# Fitting an antibody to an acidic helical surface

How can an antibody cover exposed leucines and isoleucines when they sit among glutamates? This largely helical site, on a TraR/DksA family transcriptional regulator from the unclassified Parcubacteria group, mixes hydrophobic patches with charges that are costly to bury without partners.

Target: MITIEQKKELKSKLEQELIALEKELDSFTKEIQTTPGGHESYVENSEEISQEDQAQVSEEYGRRKALEAVLEKRLEEIQTAIAGINSKKYGLCSRCSTPIPIERLLINPAAATCIQCAK

Starting antibody Fv: VH: QVQLVQSGGEVKKPGASVKVSCKASGYDFDLYRISWVRQAPGQGLEWMGWIFASSGITNYEQKFQGRVTMTTDTSTGTAYMELRSLTSDDTAVYYCARQNVGNYEGLYNGGLDVWGQGTTVTVSS VL: DIQLTQSPDSLAVSLGERATINCKSSQSLLRIDTKKNYLAWYQQKPGQPPKLLIYWASNRASGVPDRFSGSGSGTDFTLTISSLQAEDVAVYYCQQALYSTTTFGGGTKVDIK

This is the structural model for those sequences.
């Protein structure tokens, strides 16, 4: 169903997104570590900061860690799709087993469901 | 029977370039990264960068940015690393190694599970 | 970027005794989504390429003897050889591959006392 050329294109898209996410996470994680109120900085400065300032610093750190978790989840999805690219089941909806439209895969090569089963 | 076989050792003069080949066999070359790692005499391991075998997308360590070019030939399953503007500090054994990116049976772990035998590059005046 | 510091630089251990090697990372190697640490350990004997021993901080690679074990999380990691054998004389390296880059520790030479 998916042609050899389409498979090469989908693999390349997955690899391009993978490195982009990895570099984003490198930069994002470095930013967290150097941001006032990062885990190390927050612990060291907690005694010298007002209670209101401590709450704002802790909230900002938590928000950044939550975003990191979202990006890492997408990273895992892409890694899983790369691992499965040679499977006979790649490009088949995991719920109904019908072929996922190539147009959907070109937009999101990690898609596991057809449009109907996605809800 | 997964193997990486590298080209033979080379002696170079300062200012020259070297291109090392790494022939892969026994696995799907297109599903992995190839990392290049070097080791100067008596020293530790130094990562130089990696290349996605199929797409040719690279990521170079900053120290080598501008001096290194990594390429692949997917029809032969061969990776290449070219290092330009050599100095005596580039005398080392150069390894290629397969890097896990994720597969159905094994999730991503980033480990370098298969290594070439190494290529000795000597830079001397 | 992520730096890995190994200690000690070298150690000598009596045959059959425990060898312990430490690796400290400048930042956490734990991914939130997978709850895995992206740290690996390698063994390198003279004139040979490195050989993967441990991945995900504690998972033994195929064919690696049970006497090799890895532990730790976050920034502090340990490789333990529970009963040192003659063939375990080597240099040991830790390695991170959390995201886009790979970093090696400086190495720890293990000898028999």
């Amino acid at each position: 169903m998916i042609t050899i050329e389409q498979k090469k294109e989908l693999k390349s898209k997955l690899e391009q997104e993978l490195i982009a996410l990895e570099k984003e996470l490198d930069s994002f994680t470095k930013e967290i570590q150097t941001t006032p109120g990062g885990h190390e900085s927050y612990v060291e400065n907690s005694e010298e900061i007002s209670q209101e300032d401590q709450a704002q610093v802790s909230e900002e750190y938590g928000r950044r860690k939550a975003l990191e978790a979202v990006l890492e989840k997408r990273l895992e999805e892409i890694q899983t799709a790369i691992a499965g690219i040679n499977s006979k089941k790649y490009g088949l909806c995991s719920r109904c087993s019908t072929p996922i439209p190539i147009e959907r895969l070109l937009i999101n090569p990690a898609a596991a469901t057809c449009i109907q089963c996605a809800k | 029977q997964v193997q990486l076989v590298q080209s033979g050792g080379e002696v170079k003069k300062p200012g020259a370039s070297v291109k090392v080949s790494c022939k892969a066999s026994g696995y799907d070359f297109d599903l992995y990264r190839i990392s290049w790692v070097r080791q100067a005499p008596g020293q530790g391991l130094e990562w130089m960068g990696w290349i996605f075998a199929s797409s040719g997308i690279t990521n170079y360590e900053q120290k080598f940015q501008g001096r290194v070019t990594m390429t692949t030939d997917t029809s032969t399953g061969t990776a290449y690393m070219e290092l330009r503007s050599l100095t005596s500090d580039d005398t080392a054994v150069y390894y290629c190694a397969r890097q896990n990116v994720g597969n159905y049976e094994g999730l991503y772990n980033g480990g370098l599970d298969v290594w070439g035998q190494g290529t000795t590059v000597t830079v001397s005046s | 970027d992520i730096q890995l510091t190994q200690s000690p630089d070298s150690l000598a251990v009596s045959l059959g005794e425990r060898a312990t090697i430490n690796c400290k990372s400048s930042q956490s190697l734990l991914r939130i989504d997978t709850k895995k640490n992206y740290l690996a350990w390698y063994q390198q004997k003279p004139g040979q390429p490195p050989k993967l021993l441990i991945y995900w901080a504690s998972n033994r690679a195929s064919g690696v003897p049970d006497r090799f074990s890895g532990s730790g999380s976050g920034t502090d990691f340990t490789l333990t050889i529970s009963s040192l054998q003659a063939e375990d004389v080597a240099v040991y390296y830790c390695q991170q591959a959390l995201y886009s880059t790979t970093t090696f520790g400086g190495g720890t030479k293990v000898d028999i006392k």

The prefixes H: and L: mark heavy- and light-chain residues, numbered sequentially along each chain; target residues have no prefix. All structures and outcomes here are computed predictions, untested by experiment. Each candidate is made from the parent sequence, the best design so far.

## Proline in place of H:Tyr104

Grafting this CDR-H3 edit onto the parent sequence improves its predicted grip on the target. Both residues only graze Ala83, so contacts do not explain the gain; proline may restrain the loop in a useful shape. The edit is carried forward.

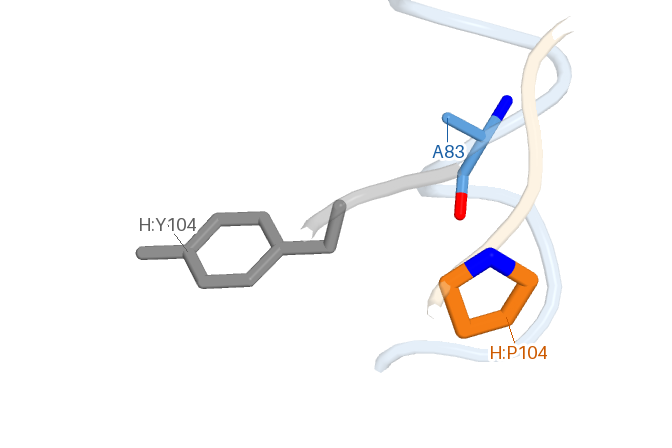
Proline (orange) replaces H:Tyr104 (gray) beside target Ala83 (blue). In every panel, a dashed line is a polar contact in that particular model; the text follows the consensus of the predictions, so the two can differ.

## Methionine in place of H:Phe52, threonine in place of L:Ser100

This candidate is predicted to be a far weaker binder than the parent sequence. In the parent, H:Phe52 in CDR-H2 rests against Glu15 and Leu18, while L:Ser100 in CDR-L3 touches Glu22 and hydrogen-bonds to Asp26. The candidate cannot be placed reliably, and neither edit can be singled out.

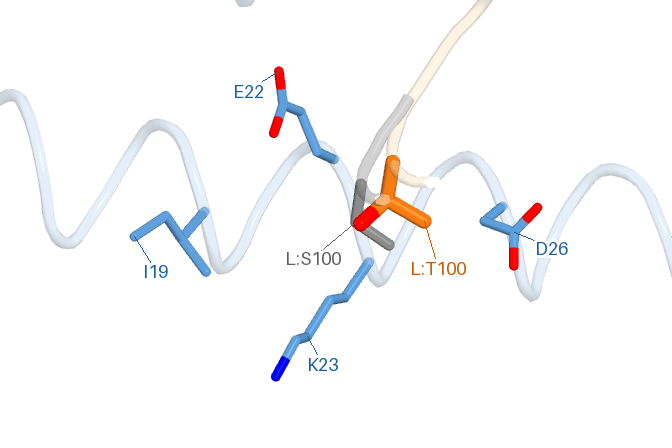
Threonine replaces L:Ser100 near Glu22, Lys23 and Asp26.

## Tyrosine in place of H:Asp28, histidine in place of L:Arg31

With these edits, interaction is expected to be strongly disfavoured. H:Asp28 in CDR-H1 hydrogen-bonds to Asn86; L:Arg31 in CDR-L1 lies against Glu72 and Leu75 and hydrogen-bonds to Gln79. Shorter, mostly neutral histidine may suit this acidic patch poorly, but no dependable complex emerges to check.

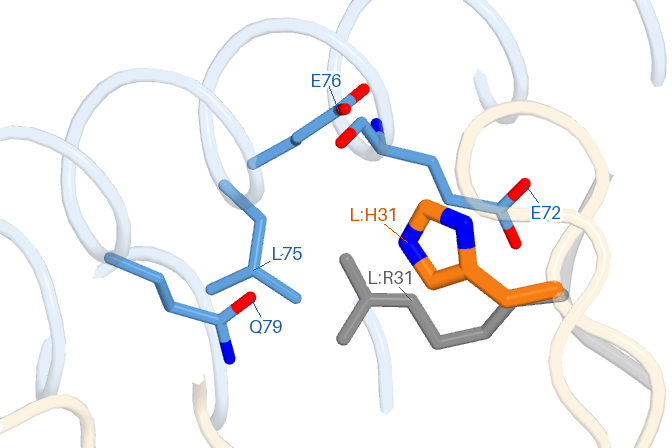
Histidine replaces L:Arg31 near Glu72, Leu75, Glu76 and Gln79.

## Glycine in place of H:Leu107, glutamine in place of L:Ser100

This candidate is expected to bind more weakly than the parent sequence. Glutamine touches Glu22 and Lys23 but loses serine's hydrogen bond to Asp26. Contacts elsewhere with Lys11, Ile19 and Glu22 also lapse, although L:Arg31 gains a salt bridge to Glu76. Neither H:Leu107 nor glycine steadily engages the target, but glycine might loosen CDR-H3.

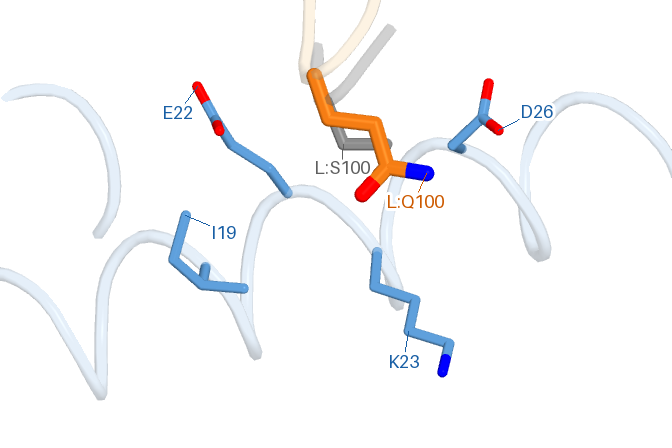
Glutamine replaces L:Ser100 near Glu22, Lys23 and Asp26.

## Serine in place of both H:Asp30 and H:Asn59

Assessed computationally, this candidate underperforms the parent sequence. H:Ser30 in CDR-H1 keeps the backbone hydrogen bond to Lys11 and adds a side-chain bond. In CDR-H2, H:Ser59 gives up Ile19 and only brushes Lys23. H:Ile57 picks up Ile19, while L:Ile32 leaves Glu68. The lost packing may outweigh the gains.

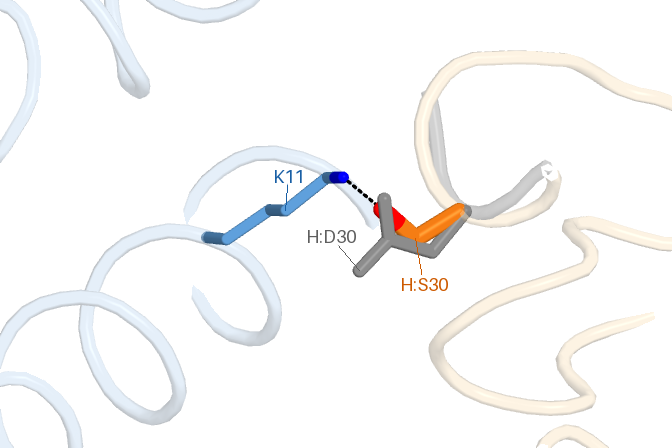
Serine replaces H:Asp30 beside Lys11.

## Asparagine in place of H:Asp28, aspartate in place of L:Tyr99

Grafting these edits onto the parent sequence greatly loosens its modelled grip. L:Tyr99 in CDR-L3 bridges helices, contacting Glu22, Leu25, Asp26, Glu72 and Leu75 and hydrogen-bonding to Glu68 and Glu72. Aspartate probably sacrifices that packing while adding repulsion. With no trustworthy bound structure, the fate of H:Asp28's bond to Asn86 is unknown.

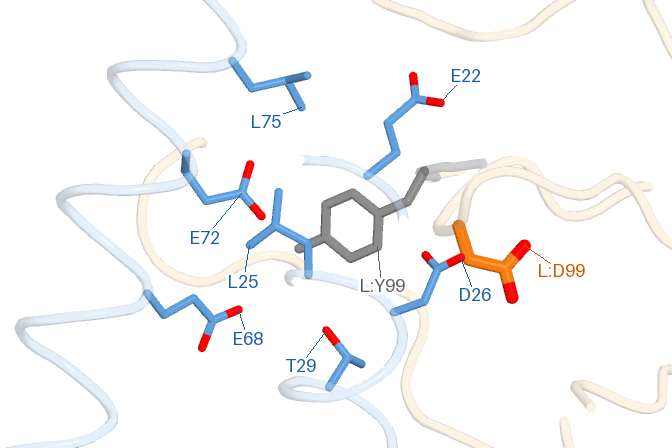
Aspartate replaces L:Tyr99 among Glu22, Leu25, Asp26, Glu68, Glu72 and Leu75.

## Tryptophan in place of H:Phe52

As a variant of the parent sequence, this candidate is a weaker predicted binder. Tryptophan retains Glu15 and Leu18 and reaches Ile19 and Ile82, while H:Ile57 takes over from H:Asn59 against Ile19. The larger ring may disturb its neighbours: touching more of the target need not mean fitting it better.

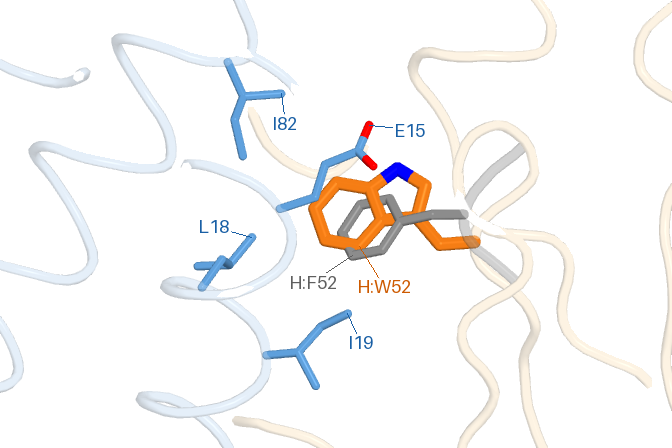
Tryptophan replaces H:Phe52 near Glu15, Leu18, Ile19 and Ile82.

## Alanine in place of H:Pro104, phenylalanine in place of L:Arg31

Under these edits, interaction is predicted to be heavily disfavoured, and no clear binding arrangement emerges. Proline only skims Ala83, though its rigidity may matter. Phenylalanine offers neither arginine's hydrogen bond to Gln79 nor its positive charge beside Glu72. Either edit could contribute.

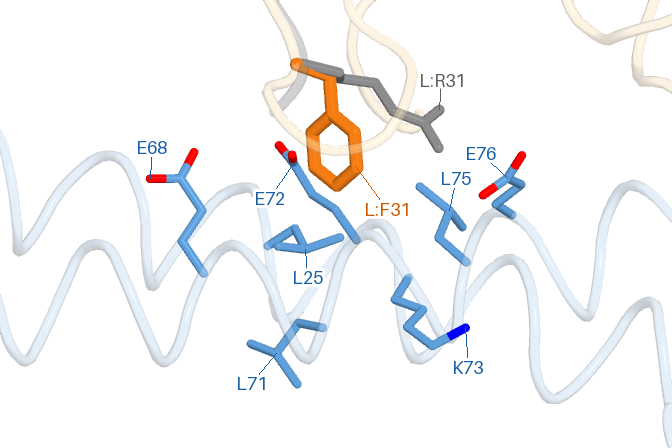
Phenylalanine replaces L:Arg31 near Glu72, Leu75 and Glu76, with the candidate overlaid on the parent's pose.

## Asparagine in place of H:Gly102, aspartate in place of L:Tyr99

This candidate is expected to show far weaker binding than the parent sequence, and its placement is uncertain. H:Gly102 in CDR-H3 lightly touches Gln79 and Ala83, where asparagine might not fit. Still, a second large decline with aspartate points toward the loss of tyrosine's bridging ring.

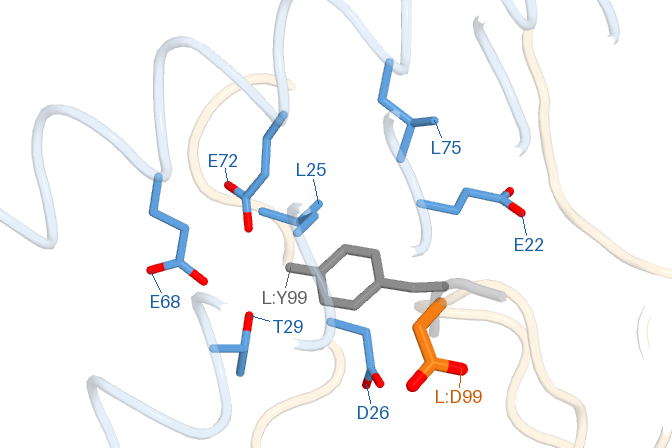
Aspartate replaces L:Tyr99 near Glu22, Leu25, Asp26, Glu68 and Glu72.

## Methionine in place of H:Ser55

In the modelling, this candidate falls far short of the parent sequence. H:Ser55 in CDR-H2 hydrogen-bonds to Glu15. Methionine yields no credible complex, plausibly because it removes the hydroxyl and puts nonpolar bulk beside a carboxylate. Here a single edit accounts for the decline.

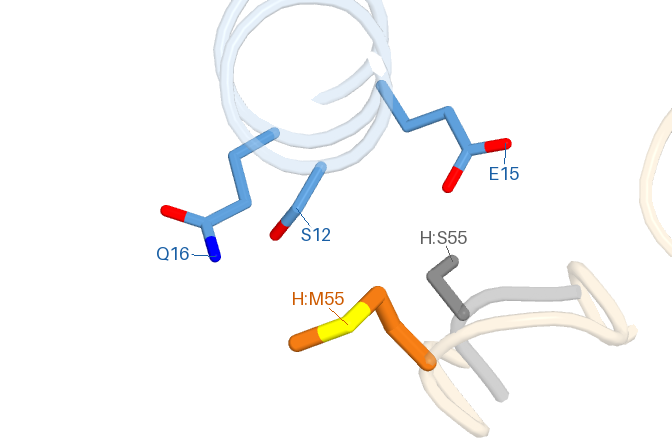
Methionine replaces H:Ser55 near Ser12, Glu15 and Gln16.

## Aspartate in place of H:Glu105, tyrosine in place of L:Asp33

Grafting this pair onto the parent sequence tightens its predicted grip. L:Asp33 in CDR-L1 touches Glu72 and Lys73 but holds a negative charge close to Glu72 and Glu76. Tyrosine keeps the packing, extends it to Glu76 and forms a backbone hydrogen bond with Glu72. Elsewhere, H:Ser55 gains a backbone bond to Glu15 as H:Ser54 loses its bond there; L:Arg31 stops packing against Leu75, and L:Tyr99 against Glu72.

Neither H:Glu105 nor its replacement in CDR-H3 has a lasting target contact, so relief of repulsion in CDR-L1 is a plausible explanation, though not an isolated one. Both edits are carried forward.

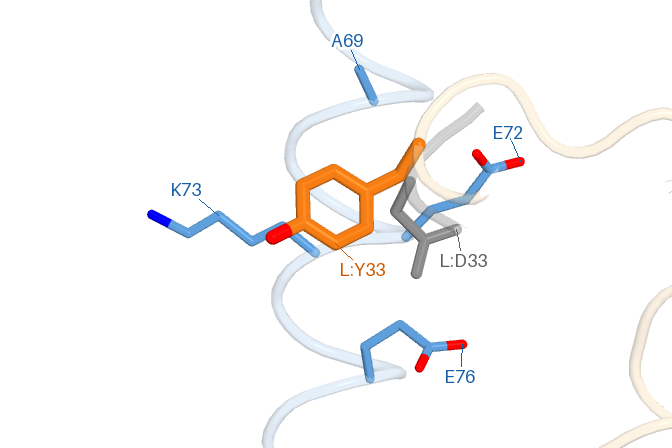
Tyrosine replaces L:Asp33 near Ala69, Glu72, Lys73 and Glu76.

## Glutamine in place of H:Leu31, threonine in place of H:Ser54

This candidate is predicted to be about as effective a binder as the parent sequence. Like leucine, glutamine in CDR-H1 only skirts Lys11 and the region from Ile82 to Asn86. Threonine in CDR-H2 settles against Lys11, which serine merely brushes. These peripheral edits are not kept.

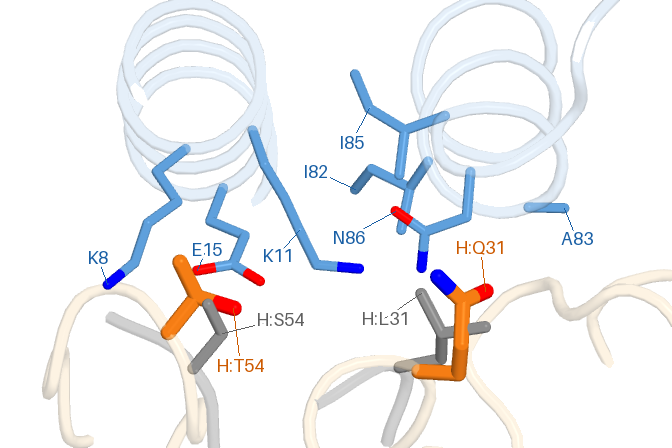
Glutamine replaces H:Leu31 and threonine replaces H:Ser54 near Lys11, Glu15, Ile82 and Asn86.

## Alanine in place of H:Ser54, threonine in place of L:Ser100

With this pair, interaction is expected to be disfavoured. Alanine grazes Lys11 and Glu15 as serine does. Threonine preserves the Glu22 contact and Asp26 hydrogen bond and adds Lys23, while H:Ile57 gains Ile19. These contacts leave the decline unexplained.

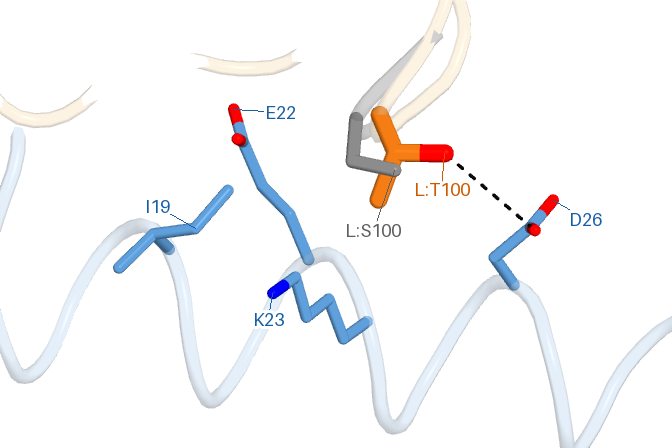
Threonine replaces L:Ser100 near Ile19, Glu22, Lys23 and Asp26.

## Threonine in place of L:Tyr33

This candidate is expected to bind roughly on par with the parent sequence. Threonine keeps the packing and backbone bond at Glu72, trading ring contacts with Lys73 and Glu76 for contact with Ala69 and hydrogen bonds to Glu72 and Glu76. Neutrality may therefore matter more here than aromaticity. Tyrosine stays.

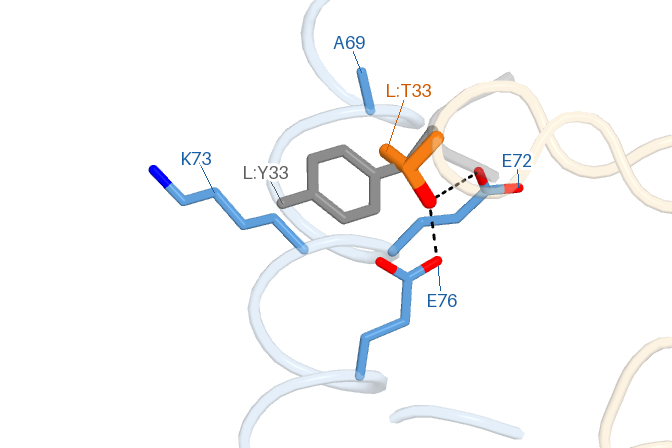
Threonine replaces L:Tyr33 near Ala69, Glu72, Lys73 and Glu76.

## Glutamate in place of H:Asp28

As modelled, this candidate performs much like the parent sequence. The longer side chain loses the hydrogen bond to Asn86 and retains only a glancing contact, suggesting that this bond contributes little. Aspartate stays.

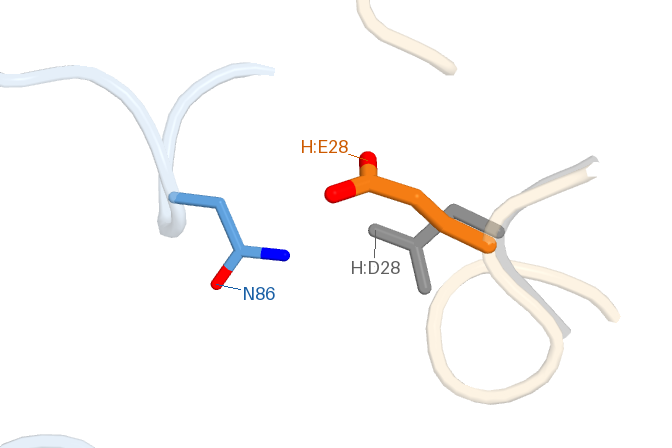
Glutamate replaces H:Asp28 beside Asn86.

## The resulting design

The best design carries proline in place of H:Tyr104, aspartate in place of H:Glu105 and tyrosine in place of L:Asp33. It is predicted to be far better than the starting antibody, with moderate confidence in its interface.

Final sequence: VH: QVQLVQSGGEVKKPGASVKVSCKASGYDFDLYRISWVRQAPGQGLEWMGWIFASSGITNYEQKFQGRVTMTTDTSTGTAYMELRSLTSDDTAVYYCARQNVGNPDGLYNGGLDVWGQGTTVTVSS VL: DIQLTQSPDSLAVSLGERATINCKSSQSLLRIYTKKNYLAWYQQKPGQPPKLLIYWASNRASGVPDRFSGSGSGTDFTLTISSLQAEDVAVYYCQQALYSTTTFGGGTKVDIK

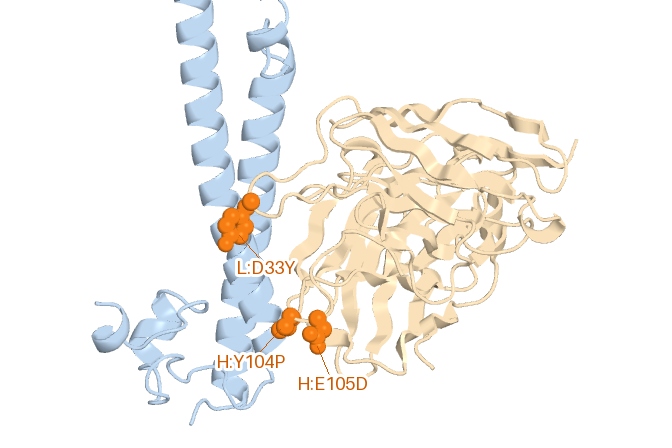
The final complex shows the target in pale blue, the antibody in pale orange and the edited side chains as orange spheres.

## What this target wants from a binder

On the light chain, the predictions favour a ring and hydroxyl at L:Tyr99, a long cationic side chain at L:Arg31 and a small hydrogen-bond donor at L:Ser100, although the evidence for each comes from paired edits. At L:33, neutral tyrosine or threonine appears to suit the nearby glutamates.

On the heavy chain, they favour small, polar H:Ser55 against Glu15, a phenylalanine-sized ring at H:52 and proline at H:104. The salt bridge from H:Arg33 to Glu22 and the packing of H:Trp50 and H:Asn59 against Ile19 also support the modelled interface, though their individual contributions are untested.

The predictions argue against acidic side chains facing the target's glutamates and extra bulk at H:52, H:55 or L:100. Added contacts alone are a poor guide to predicted affinity.